# Minibinder variants against bacterial arsenate reductase

The target was a bacterial arsenate reductase, an enzyme that reduces arsenate to arsenite. Its site for the 94-residue minibinder was a patch of loops and a short stretch of helix, rich in arginine and lysine.

Target sequence: MTVTVYHNPRCSKSRETVKLLEDRDISFESRLYLQNIPDKEELQQIISLLGFSSARQLMRTKESIYKTLALAEENDEDALLNAMVENPKLIERPIVIVDDKRAKIGRPPESVLTLFD

Starting binder sequence: SIEKEIEDTLFEITDKKFSPRRMIRILRGIRGIVIKLSGNQEIIDHANKVIKLLEDGASQDDIDDAYENLLTGLLDNSGPMAQAMLEYLKAQAQ

Computed backbone of the complex, before any changes:
Amino acid sequence: MTVTVYHNPRCSKSRETVKLLEDRDISFESRLYLQNIPDKEELQQIISLLGFSSARQLMRTKESIYKTLALAEENDEDALLNAMVENPKLIERPIVIVDDKRAKIGRPPESVLTLFD
Amino acid sequence: SIEKEIEDTLFEITDKKFSPRRMIRILRGIRGIVIKLSGNQEIIDHANKVIKLLEDGASQDDIDDAYENLLTGLLDNSGPMAQAMLEYLKAQAQ
Repeated sequence: MTVTVYHNPRCSKSRETVKLLEDRDISFESRLYLQNIPDKEELQQIISLLGFSSARQLMRTKESIYKTLALAEENDEDALLNAMVENPKLIERPIVIVDDKRAKIGRPPESVLTLFD
Repeated sequence: SIEKEIEDTLFEITDKKFSPRRMIRILRGIRGIVIKLSGNQEIIDHANKVIKLLEDGASQDDIDDAYENLLTGLLDNSGPMAQAMLEYLKAQAQ
């Protein structure tokens, strides 16, 4: 079983999610996506695994950069992906991925535990 | 490093889930230190945003996101205020 967490240590939900996995002795790899930024192909795969129909569903739409770039007006999915690659703080977190086949956003953190049922 | 200690102490404070009133008091202290020792308006604005969200009873998600912005600002610009900030935060975490 391979577990990857797209993790931001400065996010409380991300820290809580990691703690839940650690408390259950689940081994995982941390992807510090603000340092090791995912490319568009990787983001598309994450969006698909989460069952989203648009890149916008993976975005933190309340971020100031979302408004500055007028992303609410953007209709091009490729442009939305580019915005997240260029501004990775737009990416919602944490994201837990199991075996590169199943994914869940840890909001709330305990929802990721269903990946291990 | 002193920046790591600041970060860890801020995580401790947020993870204890203090009351909104106690958090507002702590944030006003953080803002005061920034005003006195840094003057960085962006950090002051971040602190004001968290205070406003707490006063308005905003969702925890919105408060957490604003707090992350404050934390990032503090750590990227801590130099002139780092020691005073750490001492203040340690006192608040107790």

In the starting design, binder helix 1 and the loop after it met target Pro9, Arg10, Arg15 and Glu16. Binder helix 4 presented a row of acidic side chains to target Lys13, Arg60, Lys62, Arg93 and Arg107, and also contacted Asn8, Arg10 and Ser12.

All structures and outcomes were computed, and none was confirmed by experiment. Each variant was made from the incumbent, the best design up to that point, and compared with it.

## 1. D64Q and L75W

The pair D64Q and L75W, both in helix 4, came out behind in the prediction. Binder Asp64 had formed a hydrogen bond to target Ser12 and a salt bridge to Lys13, while binder Leu75 had only grazed target Arg10. The variant could not be placed reliably on the target. Losing the charge was a plausible cause, but the two mutations were not separated here.

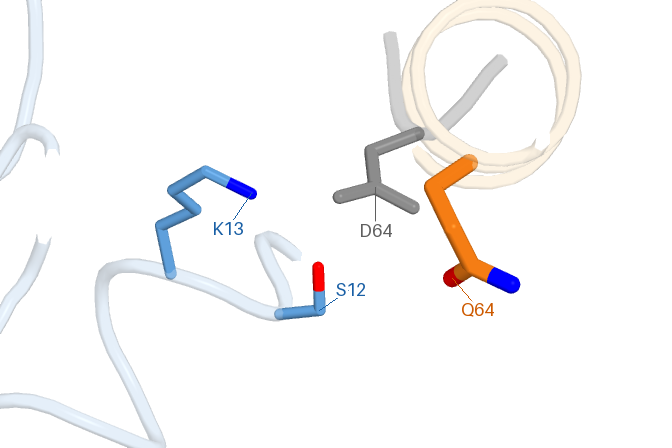
D64Q is shown near target Ser12 and Lys13, with the old side chain in gray, the new one in orange and target residues in blue. Throughout, dashed lines are the polar contacts of just the one model drawn; some don't hold up in repeat predictions, and the text doesn't count them.

## 2. D61P

D61P, in helix 4, was predicted to destabilize the complex severely. Binder Asp61 had formed salt bridges with target Lys13 and Arg107. Proline offers no charge and can disturb a helix, so either effect may have contributed, though no dependable bound arrangement emerged to inspect.

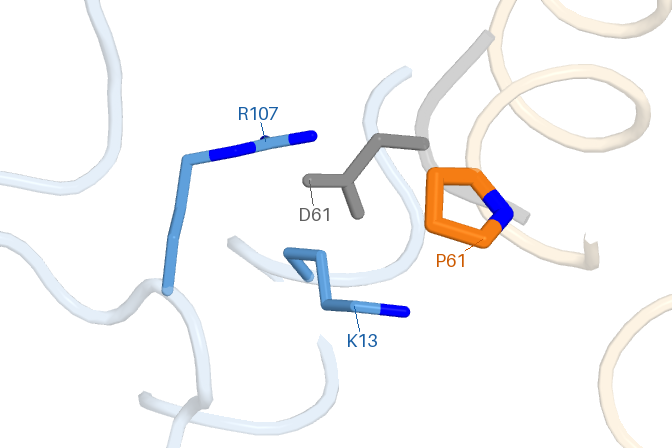
D61P is shown with target Lys13 and Arg107.

## 3. F11Y

F11Y, in helix 1, left predicted binding essentially unchanged, and the starting design stayed. Binder Phe11 had rested against target Pro9, Arg10 and Arg15. Tyrosine kept the Arg15 contact and formed a hydrogen bond to the Pro9 backbone, apparently an even exchange for the packing it gave up.

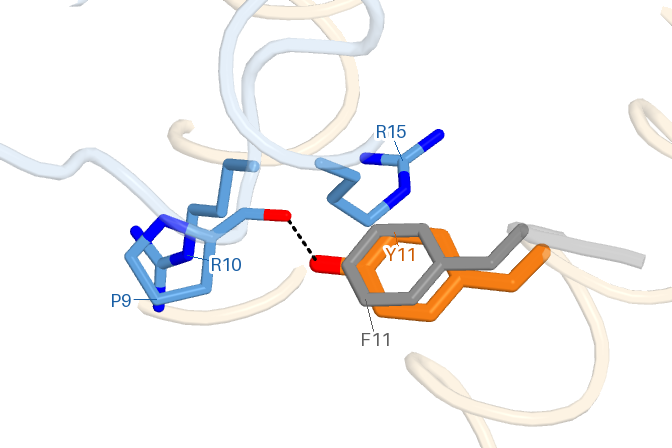
F11Y appears beside target Pro9, Arg10 and Arg15.

## 4. T14Q

The helix 1 mutation T14Q was predicted to boost binding and was carried forward. Binder Thr14 and its glutamine replacement both hydrogen-bonded to target Arg15, so the contacts alone did not explain the gain. An amide may have met the arginine at a more suitable distance or angle than the short hydroxyl side chain.

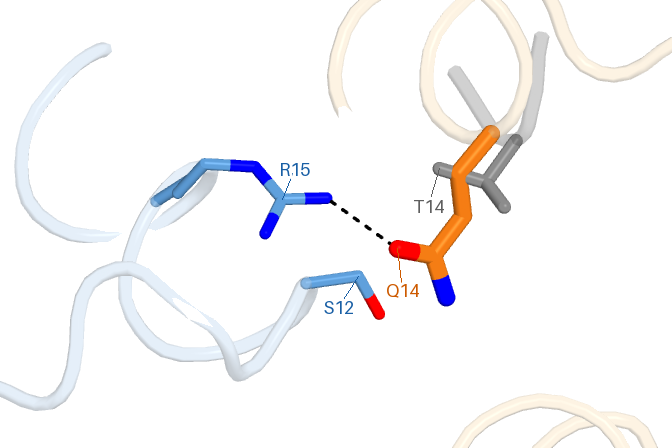
T14Q is shown with target Ser12 and Arg15.

## 5. R21K

With R21K, in helix 2, the variant came out level in the prediction and was not kept. Neither arginine nor lysine at binder position 21 made a lasting contact with the target, consistent with a neutral swap that preserved charge away from the interface.

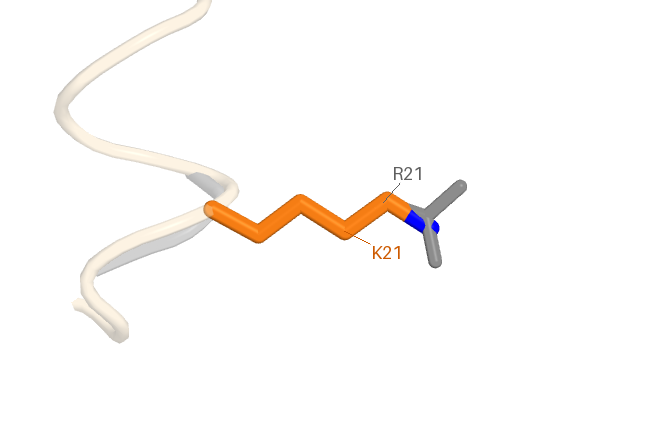
R21K is shown with no target residue near enough to draw.

## 6. E68Y and N69H

Together, E68Y and N69H in helix 4 were predicted to diminish binding. Binder Tyr68 retained the glutamate's hydrogen bond to target Asn8 and its packing against Arg10, but lost the salt bridge to Arg93. Binder position 69 traded a marginal contact with target Lys89 for one with Glu63.

Elsewhere, binder Leu75 settled against target Arg10, while binder Asp65 lost its bridge to target Arg93 and binder Thr72 its hydrogen bond to target Arg10. Depriving Arg93 of both acidic partners was a likely cost, although neither mutation was tested alone.

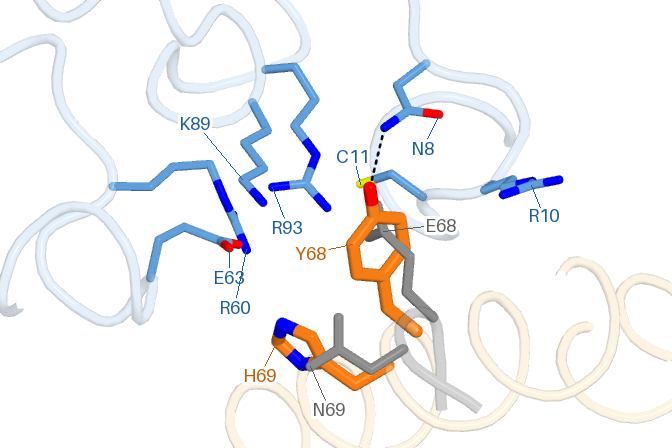
E68Y and N69H appear among target Asn8, Arg10, Cys11, Arg60, Glu63, Lys89 and Arg93.

## 7. D65R

The charge reversal D65R, in helix 4, came out far behind in the prediction. In the incumbent, binder Asp65 had paired with target Arg60 and Arg93, despite lying near the acidic Glu63. Arginine lost both bridges and lay against target Lys62, probably replacing attraction with repulsion in this largely positive patch.

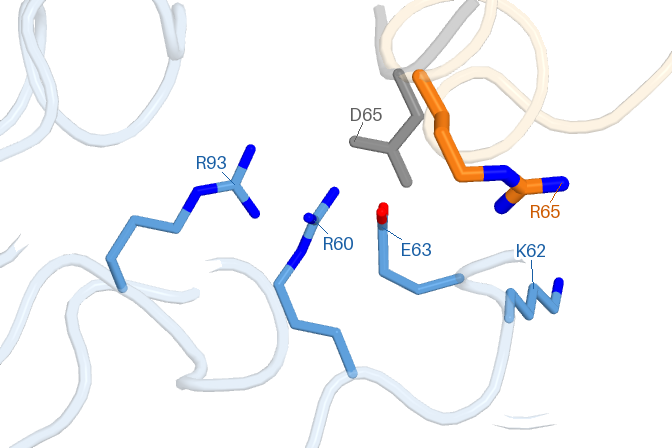
D65R is shown with target Arg60, Lys62, Glu63 and Arg93.

## 8. E7A and E68Y

Combining E7A in helix 1 with E68Y in helix 4 was predicted to destabilize the complex greatly. Binder Glu7 had formed a salt bridge with target Arg10, and binder Glu68 one with target Arg93. The variant's placement was too uncertain to assign new contacts. Removing an acid from each helix may have loosened both at once.

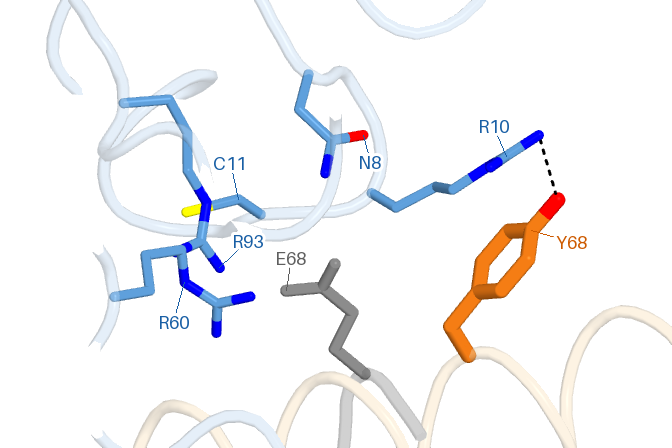
E68Y appears with target Asn8, Arg10, Cys11, Arg60 and Arg93.

## 9. F11E

F11E made little difference to predicted binding and was not adopted. Glutamate at this helix 1 position still lay against target Arg15, but gave up the phenylalanine's contacts with Pro9 and Arg10 and formed no salt bridge. This suggested that the aromatic ring was dispensable, and that an extra acid near arginines was not automatically useful.

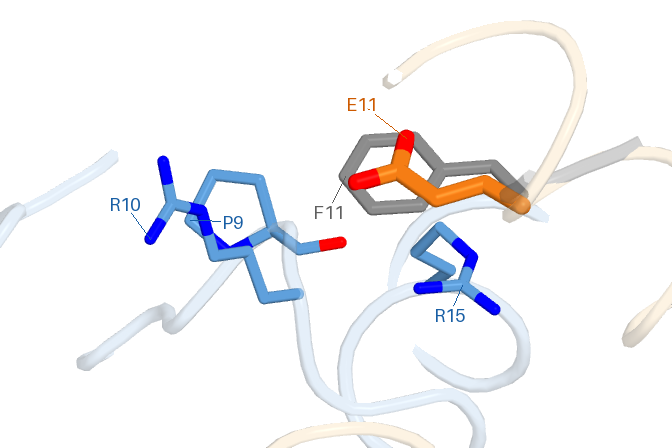
F11E is shown beside target Pro9, Arg10 and Arg15.

## 10. D65E and L71Y

The helix 4 mutations D65E and L71Y were predicted to diminish binding sharply. Binder Glu65 lost the aspartate's bridges to target Arg60 and Arg93 yet remained near the like-charged Glu63. Binder Tyr71 only brushed target Arg10, where leucine had packed against it. The longer acid may have missed its partners, or the bulky ring may have fitted poorly, and their shares of the loss could not be separated.

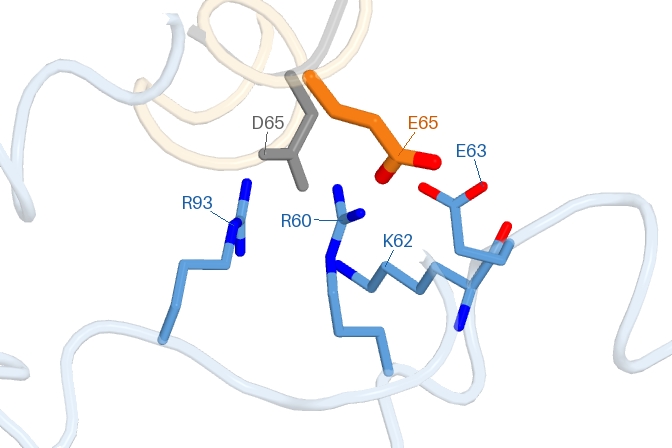
D65E appears with target Arg60, Lys62, Glu63 and Arg93.

## 11. D61Q

In the prediction, D61Q fell far behind the incumbent. Binder Asp61's salt bridges to target Lys13 and Arg107 disappeared, and glutamine found no stable partner. Because glutamine suits helices well, the large losses with both glutamine and proline pointed to the missing carboxylate as the common cause.

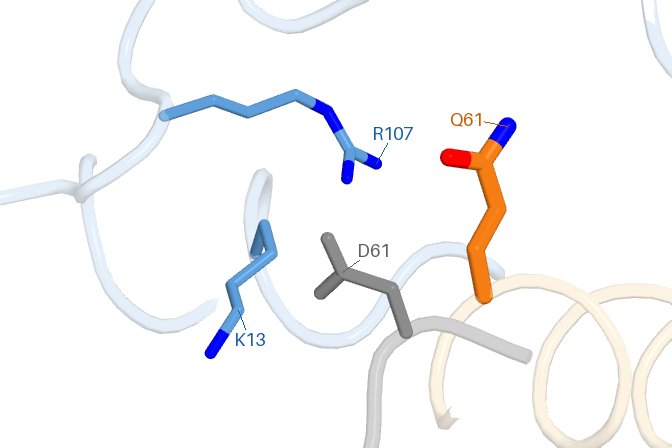
D61Q is shown with target Lys13 and Arg107.

## 12. Q14N

Q14N was predicted to stabilize the complex, and this variant became the incumbent. Binder Asn14 kept the hydrogen bond from helix 1 to target Arg15, and binder Asp65 no longer sat close to target Glu63. The shorter amide may have held the same bond with less flexibility to give up. Reduced repulsion at Asp65 could also have helped, though its link to the mutation was unclear.

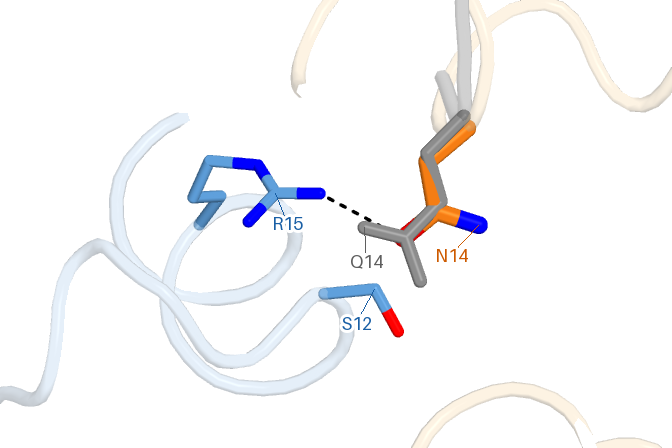
Q14N appears beside target Ser12 and Arg15.

## 13. D62K

Reversing a helix 4 charge with D62K was predicted to diminish binding. Binder Asp62 had formed a salt bridge with the target's Lys62, whereas the new lysine made no persistent contact. Binder Asp65 also lost its bridges to target Arg60 and Arg93, suggesting that the positive charge unsettled the neighboring interactions too.

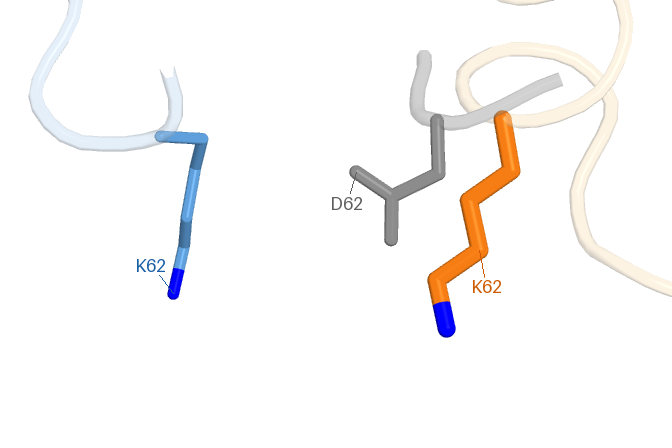
The binder's D62K mutation is shown with the target's Lys62.

## 14. D65S

D65S came out behind in the prediction. Serine at binder position 65 scarcely reached target Arg60, where aspartate had bridged both Arg60 and Arg93. The setback was smaller than with D65R on an earlier incumbent, as might be expected from removing a charge without reversing it.

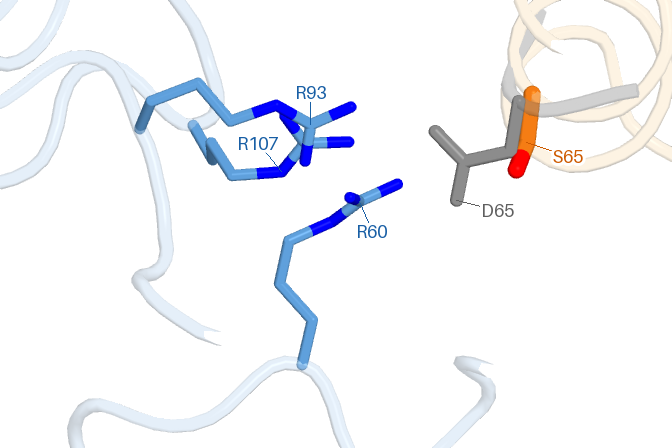
D65S is shown with target Arg60, Arg93 and Arg107.

## 15. D64Q

On its own, D64Q was predicted to destabilize the complex substantially. Binder Gln64 preserved the hydrogen bond to target Ser12 but lost the salt bridge to Lys13, and binder Asn14 lost its hydrogen bond to target Arg15. A neutral hydrogen-bonding group thus seemed unable to replace the acid, in line with the earlier setback when D64Q accompanied L75W.

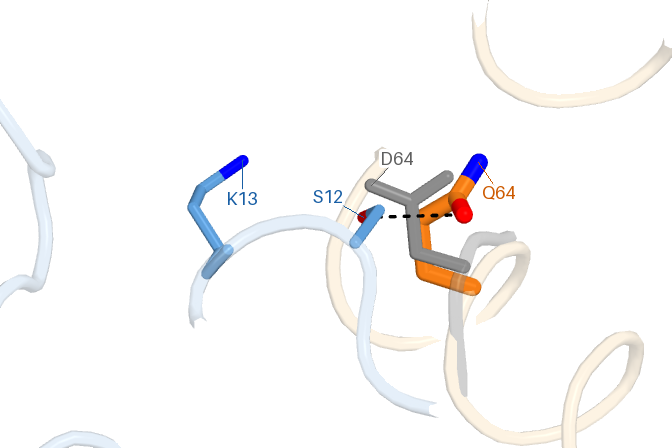
D64Q appears beside target Ser12 and Lys13.

## 16. E7V

The helix 1 mutation E7V came out far behind in the prediction. Binder Glu7 had reached target Arg10 through a salt bridge, while the short, nonpolar valine made no sustained contact. That charge pair appeared to be an important anchor for helix 1.

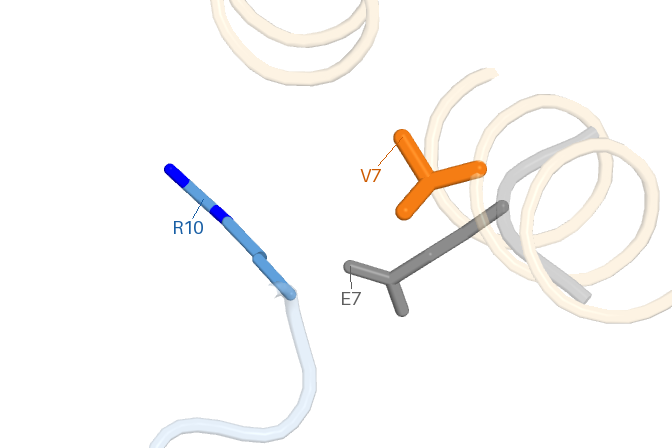
E7V is shown with target Arg10.

## 17. E7P

E7P was predicted to diminish binding. Like valine, proline at binder position 7 lost the bridge to target Arg10 and supplied nothing in its place, again suggesting a need for the acid. The contacts did not explain why proline, usually harder on a helix, cost less than valine.

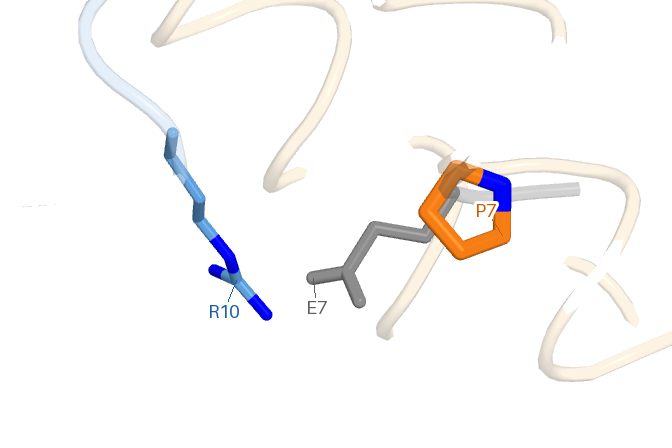
E7P appears with target Arg10.

## 18. F11Y

Made on the incumbent carrying Asn14, F11Y came out behind in the prediction. Binder Tyr11 rested against target Pro9, Arg10 and Arg15 just as phenylalanine had, without the backbone hydrogen bond seen when the same mutation was neutral. An unpartnered hydroxyl may have carried a cost, but no lost contact accounted for the result.

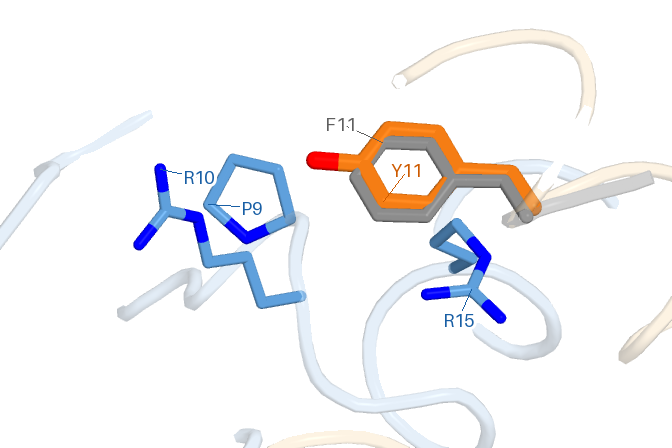
F11Y is shown with target Pro9, Arg10 and Arg15.

## 19. F11I and L75V

F11I in helix 1 and L75V in helix 4 were together predicted to boost binding, and both were kept. Binder Ile11 packed only against target Arg15, releasing Pro9 and Arg10, while binder Val75, like leucine before it, just skimmed target Arg10. That arginine gained packing from binder Glu7 and a salt bridge from binder Asp76. The smaller side chains may have let it settle between the two acids, though neither mutation could be credited alone.

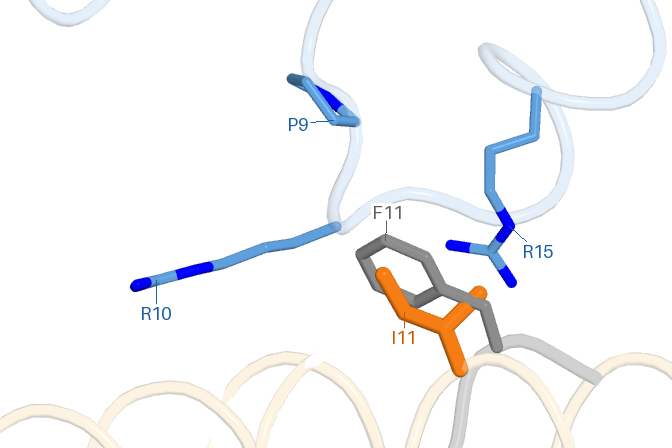
F11I appears beside target Pro9, Arg10 and Arg15.

## The best design and what the target favored

Variant 19 was the best overall. It carried F11I, T14N and L75V relative to the starting design and came out far ahead of it in the prediction, with a confidently modelled interface.

Final binder sequence: SIEKEIEDTLIEINDKKFSPRRMIRILRGIRGIVIKLSGNQEIIDHANKVIKLLEDGASQDDIDDAYENLLTGLVDNSGPMAQAMLEYLKAQAQ

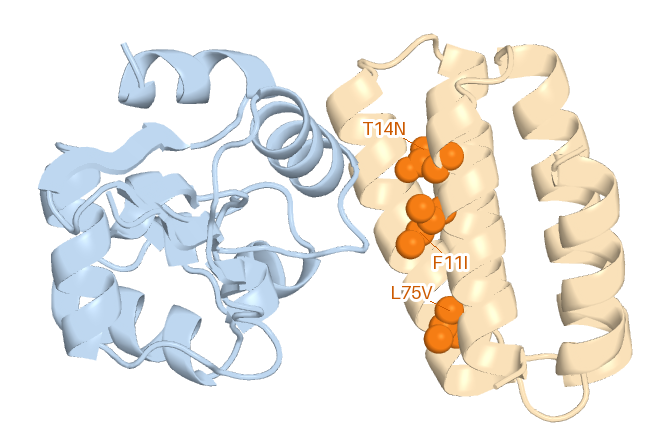
The final complex is shown with the target in pale blue, the binder in pale orange and side chains that differ from the start as orange spheres.

The predictions favored precisely placed acids facing the target's basic residues. On helix 4 of the final design, binder Asp61 and Asp64 paired with target Lys13, binder Asp62 with target Lys62, and binder Asp65 with target Arg60, Arg93 and Arg107. On helix 1, binder Glu7 held target Arg10. Single mutations supported keeping all five acids. Binder Glu68, which bridged to target Arg93, and binder Leu71, against target Arg10, also seemed worth keeping, but were changed only in pairs.

Beside target Arg15, the predictions favored an amide at binder position 14, with asparagine ahead of glutamine. Around target Arg10, they favored the smaller nonpolar combination of binder Ile11 and Val75. Binder Asp15, Lys17, Thr72 and Asp76 made further polar contacts whose importance went untested.

The changes to avoid, by these predictions, were neutralizing or reversing the salt-bridging acids, even with a similar polar residue such as glutamine. Adding bulk was also unrewarding, since no variant that introduced tyrosine or tryptophan at binder position 11, 68, 71 or 75 came out ahead.